Scientist: The target is a bacterial adenylate/guanylate cyclase domain-containing protein, and the binder is a nanobody.

The target sequence is: MESRYQLCQRYLSPAVIERLPEDPHELKLGGQRQEITSLFADIRGFGDFSQQHDPETLVEVLNQYLAVGAEAVLAEEGTLDKFMGDAVVAFFNAPLPQADHVLRAVRAALKIREGVALLHERLPPAHRLAYGVGISIGDAVVGNVGTAKQMDYTAIGPSVNLARRLQEAAGPGQILLAQEAYQRVRERVEARPLPPMKVKGFSEPITVYELLGLR

The starting binder is: AVQLQASGGGFVQPGGSLRLSCAASGFIGGNIAMGWFRQAPGKEREFVSAIWWFLGTAYYADSVKGRFTISRDNSKNTVYLQMNSLRAEDTATYYCAALPVVGNIFSENYNYWGQGTQVTVSS

A model of the two together, with the target as the first chain:
Amino acid sequence: MESRYQLCQRYLSPAVIERLPEDPHELKLGGQRQEITSLFADIRGFGDFSQQHDPETLVEVLNQYLAVGAEAVLAEEGTLDKFMGDAVVAFFNAPLPQADHVLRAVRAALKIREGVALLHERLPPAHRLAYGVGISIGDAVVGNVGTAKQMDYTAIGPSVNLARRLQEAAGPGQILLAQEAYQRVRERVEARPLPPMKVKGFSEPITVYELLGLR
Amino acid sequence: AVQLQASGGGFVQPGGSLRLSCAASGFIGGNIAMGWFRQAPGKEREFVSAIWWFLGTAYYADSVKGRFTISRDNSKNTVYLQMNSLRAEDTATYYCAALPVVGNIFSENYNYWGQGTQVTVSS
């Protein structure tokens, strides 16, 4: 019997790890369709930044921004899917259910913005970057993917892709919500609708909201 | 190179208090968490407490909840452990550790470790 800590080593919050069942098969880790909230955060302008600085500086700065992103997700008991270069990829409502998973993602995105502001107080102006964030909700297949020696707990589905596309459209410090995510939290957030937006991979413009804060 | 310097240990009677501190020097990368572990003679090293660096979320082993408080000062790269209502079973060498990349804050997989500071609780 594996310890519950072996199931969750790098990518789950301590509170989630403590609540996992001792039998790993009870988590349905082989893939399960369920509703999740997806969050993508990516450092805007990192490409230009990387061409203007030496590799040692680049790694030092990148790791600080990734640490802010990771802390924000884990503080809301989210699941880190992976880092993708300068991006943080996460989801909520798995492996354990969370009734408020959209609100948790919203709070994580706002924590990213707060953590970046704190980080900027310690950085020279040339190193002050910002995340663009995208949030979407929808069904996904969630489970372990990979080899016997290296399994990644991840989510696959159209809503995961939508969160990524929203993040790509987000400017520095901007947090974008898909319409369905906004509807779940409309009474808890300050947000404004944006003009319908063309997004890669979608044939029709979609309705998007810019998150401004909590009520 | 990163160096962690733990201090504040000592001899104290049961029910007393101590405050440990751990200052990091030479730290260059992103630091995501700092933690405290302890090891009594003849026992395995065990998790005591950890704190997320930027937003300050704290975690505690069940055996110390309500008695110990972890905090940090980002401007000094320093973490503190306030230990109140100390008991004989708290006697151990206390080690601070730093986790500059995402990982399990309960495990001993921290990248950097201090030398430790002795805490002795006895009548």

Where do they meet?

Colleague: On a mostly helical surface that mixes charged and hydrophobic side chains. All structures and outcomes here are computed, with no experiment behind them. Numbering runs sequentially along each chain, without an antibody scheme.

Scientist: In the binder's CDR1, Gly29 only grazes the target's Gln64. What happens to binding with Gly29Tyr?

Colleague: Predicted binding increases greatly, making this the best design so far. Tyr29 lies against target Glu60, Val61, Gln64, Leu123 and Pro124, with a hydrogen bond to His127 and a backbone one to Arg122. The pose shifts: binder Gly30 and Asn31 gain backbone hydrogen bonds to Gln64 and Arg122 respectively, and binder Phe54 reaches Arg122. The ring probably fills space that glycine leaves empty.

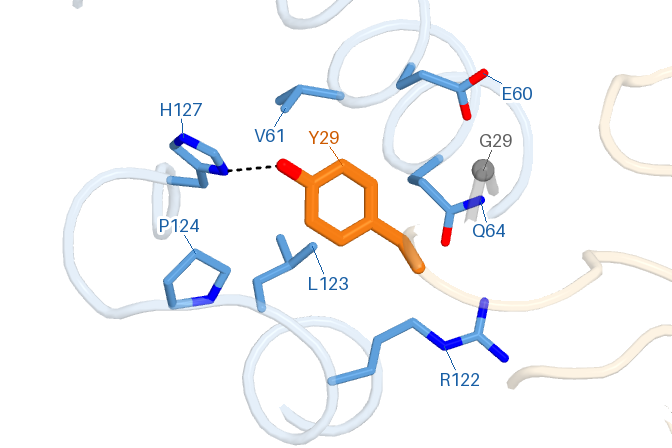
Gly29Tyr, with the old residue gray and the new orange, among target residues in blue, including Gln64, Arg122 and His127. Throughout, dashed lines are the polar contacts of just the one model drawn; only those that persist from model to model count as bonds in the text.

Scientist: Tyr59 in CDR2 rests on target Pro14. How would binding shift with Tyr59Asn?

Colleague: It is predicted to weaken sharply. Asn59 still meets Pro14, but the pose moves and binder Asn31 loses its bond to Arg122. A small amide may cover proline less well than an aromatic ring does.

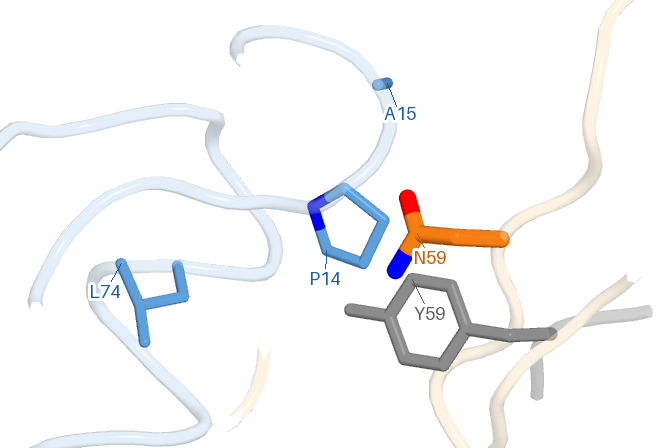
Tyr59Asn beside target Pro14, Ala15 and Leu74.

Scientist: Thr57 in CDR2 touches target Glu71 and Ala75, with backbone and side-chain hydrogen bonds to Glu71. What does Thr57Asp do to the complex?

Colleague: It weakens it greatly in the prediction, leaving no reliable pose. The likely cause is a negative charge replacing a hydrogen-bond donor beside a glutamate.

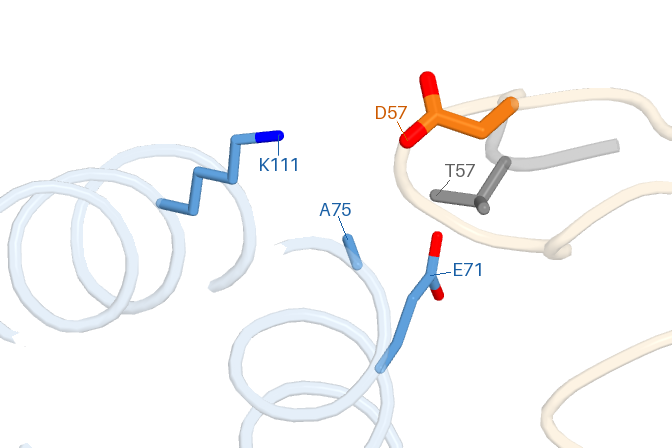
Thr57Asp with target Glu71, Ala75 and Lys111.

Scientist: Ile28 in CDR1 leans on target Glu60, while Gly103 in CDR3 has no steady partner. Does the binder attach better after Ile28Val and Gly103Phe?

Colleague: No, it is expected to attach about as before, and neither is kept. Val28 just brushes Glu60, as Phe103 does target Arg10. Binder Ile32, Val102 and Asn104 gain contacts with Asn63, Leu66 and Arg10 respectively, while binder Gly30 loses its bond to Gln64. Gains and losses may cancel.

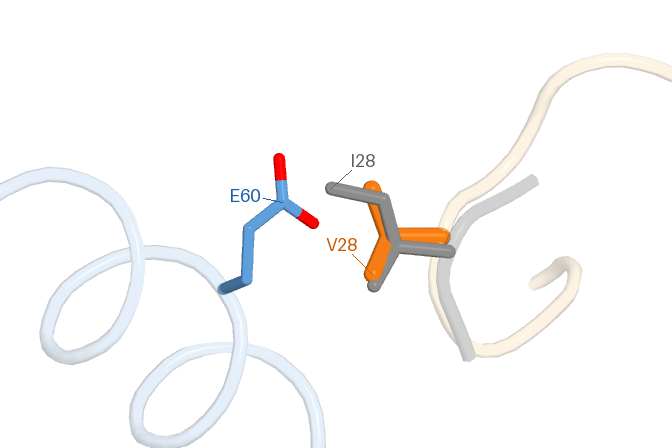
Ile28Val next to target Glu60.

Scientist: Phe106 in CDR3 sits against target Pro14. What happens with Phe106Ile?

Colleague: Predicted binding increases, and this mutant becomes the best design so far. Ile106 sits against the same proline, so the contacts don't explain the gain.

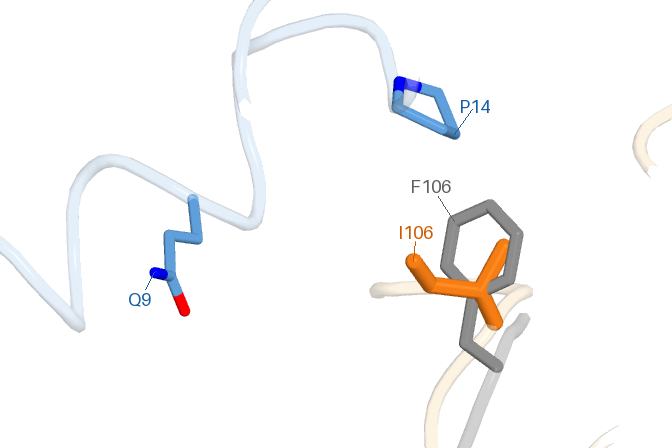
Phe106Ile near target Gln9 and Pro14.

Scientist: How would binding shift if binder Ile28, lying on target Glu60, took the substitution Ile28Thr?

Colleague: It is expected to weaken greatly, and no dependable pose emerges. Valine, similar in shape to threonine, is tolerated in the earlier pair, so this position probably prefers a nonpolar group against the glutamate's carbon chain.

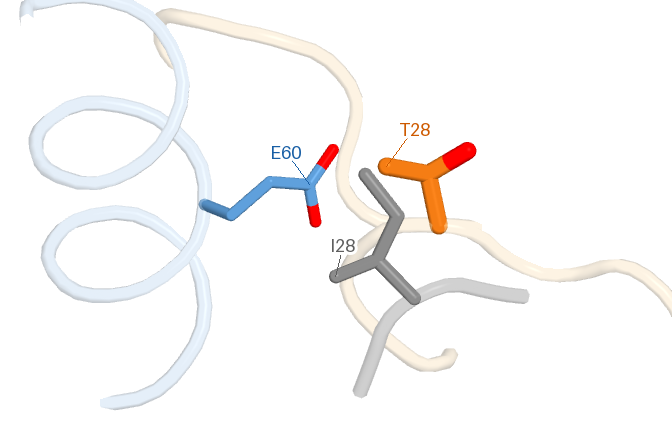
Ile28Thr, laid onto the earlier design's pose, beside target Glu60.

Scientist: Ile32 in CDR1 contacts target Ala67, and Trp52 in CDR2 contacts Glu71 and Leu74. What do Ile32Leu and Trp52Phe together do to the complex?

Colleague: They weaken the modelled complex severely. Leu32 hardly reaches Ala67, while Phe52 keeps both partners and adds target Cys8. In a shifted pose, binder Tyr29 gains Val59, and binder Phe37 gains Tyr5 and Gln6. However, binder Asn31 loses its Arg122 bond, Leu55 its packing with Glu114, and Thr57 its packing with Glu71. Either substitution could be responsible.

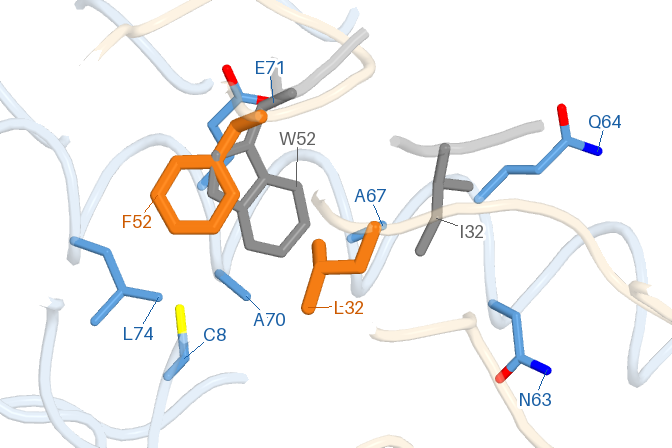
Trp52Phe and Ile32Leu among target residues including Cys8, Ala67, Glu71 and Leu74.

Scientist: Does the binder attach better with Trp52Phe alone, changing only the ring on Glu71 and Leu74?

Colleague: No, it is predicted to attach far less well. Phe52 retains both contacts, but binder Asn31 and Phe54 lose their hold on target Arg122, and binder Thr57 loses its backbone bond to Glu71. Tryptophan's bulk may keep the surrounding loops seated.

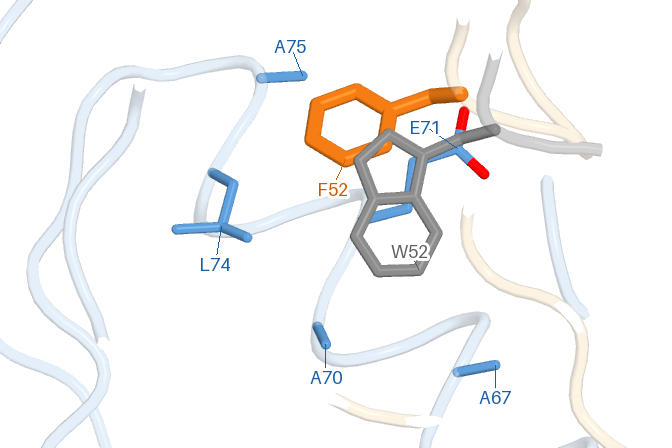
Trp52Phe with target Ala67, Ala70, Glu71, Leu74 and Ala75.

Scientist: Asn31 in CDR1 has that backbone hydrogen bond to Arg122. What happens with Asn31Trp?

Colleague: Computed binding decreases steeply. Trp31 finds no stable partner. Binder Ile105 gains target Pro14, but binder Phe54 leaves Arg122 and Thr57 loses both bonds to Glu71. A bulky side chain can apparently upset even a backbone interaction.

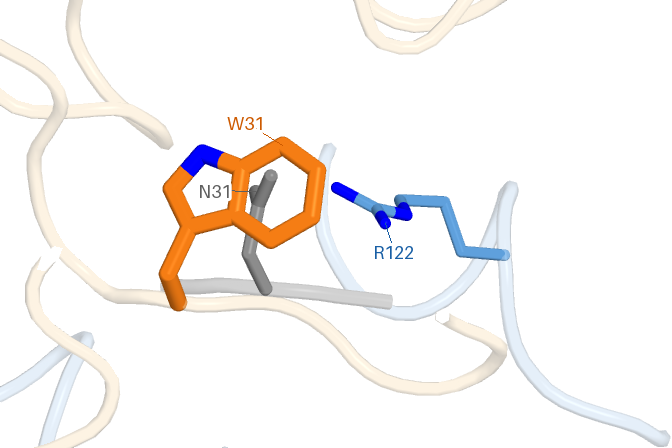
Asn31Trp beside target Arg122.

Scientist: How would binding shift with Thr57Ile, given that the binder's threonine bonds to Glu71 and touches Ala75?

Colleague: It is predicted to weaken greatly. Ile57 keeps only Ala75. Neither isoleucine nor a charged aspartate can replace the hydroxyl as a donor, which suggests that the hydrogen bond matters.

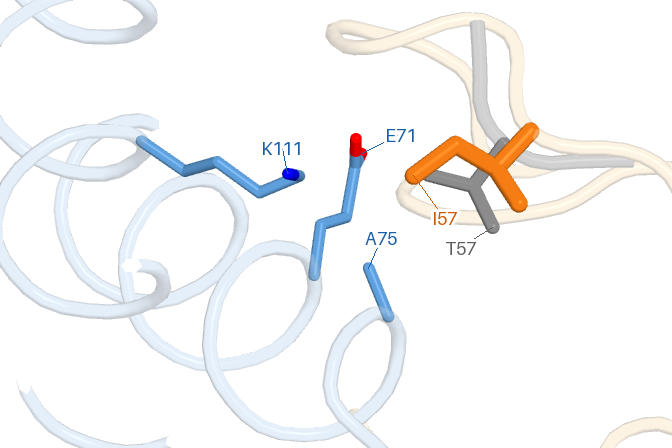
Thr57Ile near target Glu71, Ala75 and Lys111.

Scientist: Gly56 in CDR2 makes a backbone hydrogen bond to target Glu71, and Asn104 in CDR3 skims Gln9 and Arg10. What do Gly56Asn and Asn104Asp do to the complex?

Colleague: They weaken it drastically in the prediction, with no trustworthy pose. The loop may need glycine's backbone freedom near Glu71, but the two effects can't be separated.

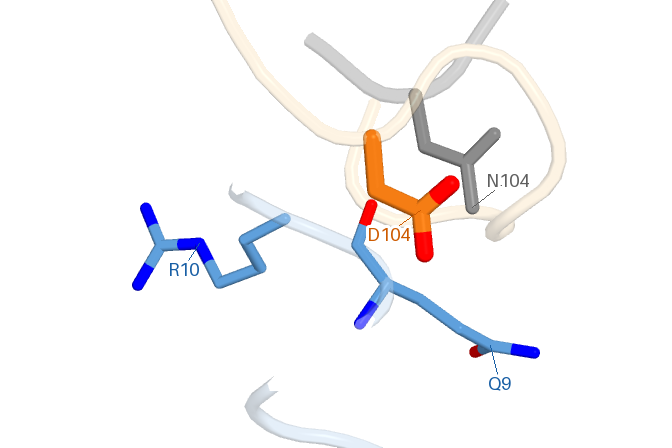
Asn104Asp beside target Gln9 and Arg10.

Scientist: Val102 in CDR3 nestles among target Leu66, Ala67, Ala70 and Phe83. Does the binder attach better after Val102Met?

Colleague: No, it is expected to attach less well. Met102 keeps only Ala70 and Phe83. Compact, branched valine probably fits this hydrophobic patch better than a long, flexible chain.

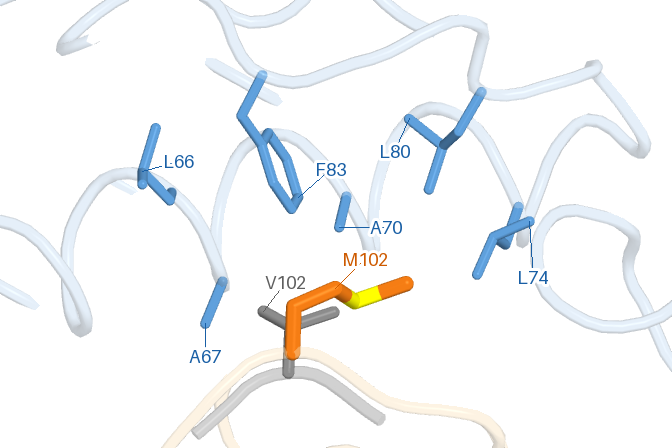
Val102Met among target residues including Leu66, Ala67, Ala70 and Phe83.

Scientist: Phe54 in CDR2 touches target Ala67, Val68, Leu119 and Arg122, with a backbone bond to Glu71. Binder Ile106 rests on Pro14. What happens with Phe54Asp and Ile106Leu?

Colleague: Predicted binding decreases sharply, and the mutant can't be placed with confidence. Putting a charge in a largely hydrophobic pocket seems the likelier cause, though Ile106Leu may contribute.

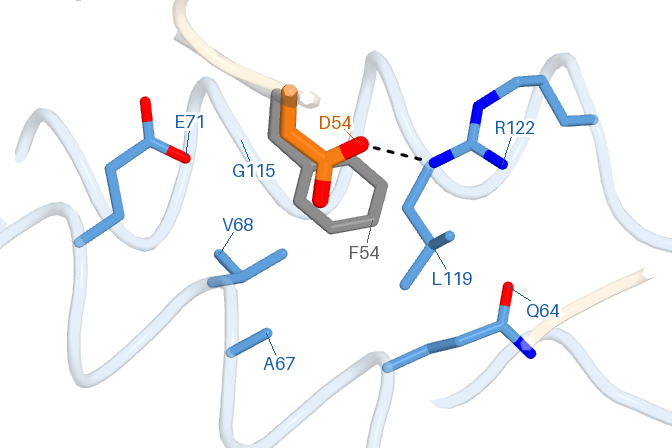
Phe54Asp with target residues including Val68, Leu119 and Arg122.

Scientist: Pro100 in CDR3 lightly touches target Asn63. How would binding shift with Pro100Asn plus Phe54Ile in that same pocket?

Colleague: It is predicted to strengthen, and both enter the best design so far. Ile54 keeps target Val68, Leu119 and Arg122 and adds Gly115 and Leu118, giving up Ala67 and the Glu71 bond. Asn100 still only grazes Asn63. Binder Tyr29 gains packing with His127, while Trp52 loses Leu74. A branched hydrophobe may suit the pocket better, but neither substitution can be credited alone.

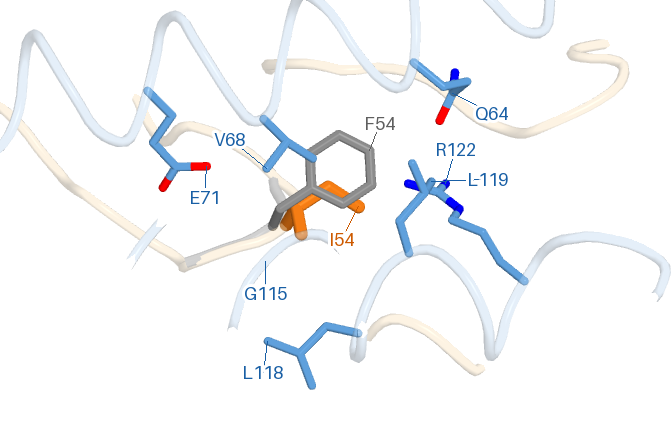
Phe54Ile among target residues including Val68, Gly115, Leu118, Leu119 and Arg122.

Scientist: Binder Trp52 now lies on target Ala67 and Glu71. What does Trp52Phe do to this complex?

Colleague: It weakens the modelled complex greatly. Phe52 meets target Glu71, Leu74 and Ala75 in a different pose, again suggesting that the larger ring helps orient the binder.

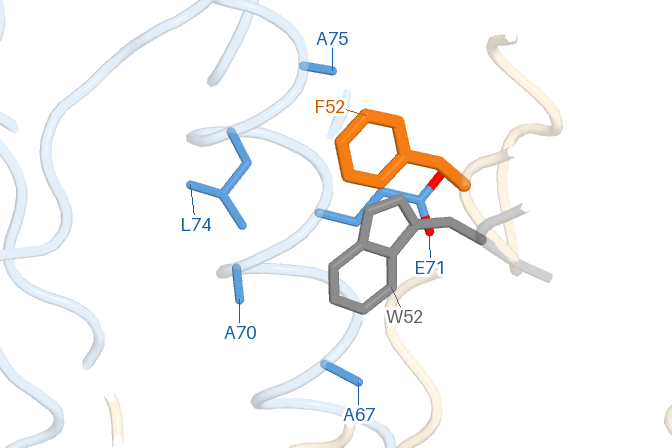
Trp52Phe beside target Ala67, Ala70, Glu71, Leu74 and Ala75.

Scientist: Which design is best overall?

Colleague: The one carrying Gly29Tyr, Phe54Ile, Pro100Asn and Phe106Ile. It is predicted to bind far better than the start, with a confidently modelled interface.

Its sequence is: AVQLQASGGGFVQPGGSLRLSCAASGFIYGNIAMGWFRQAPGKEREFVSAIWWILGTAYYADSVKGRFTISRDNSKNTVYLQMNSLRAEDTATYYCAALNVVGNIISENYNYWGQGTQVTVSS

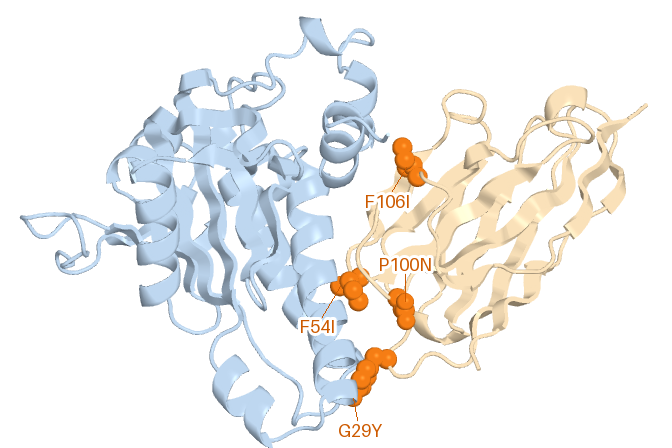
The whole final complex, with the target pale blue, the binder pale orange and side chains that differ from the start as orange spheres.

Scientist: What does this target want from a binder?

Colleague: In CDR1, the predictions favor tyrosine at 29, reaching from target Glu60 to His127, with a nonpolar residue at 28 and asparagine at 31. In CDR2, they favor tryptophan at 52, a hydrophobe at 54 and hydrogen bonds from Leu55, Gly56 and Thr57 to target Glu71. Compact Val102 suits the patch around target Phe83, while binder Tyr59 and Ile106 cover Pro14.

They argue against losing the hydroxyl at binder position 57, shrinking the rings at 52 or 59, adding polarity at 28, or adding bulk at 31 or 102. Negative charge looks unfavorable beside target Glu71, and probably in the pocket by Val68 and Leu119 too.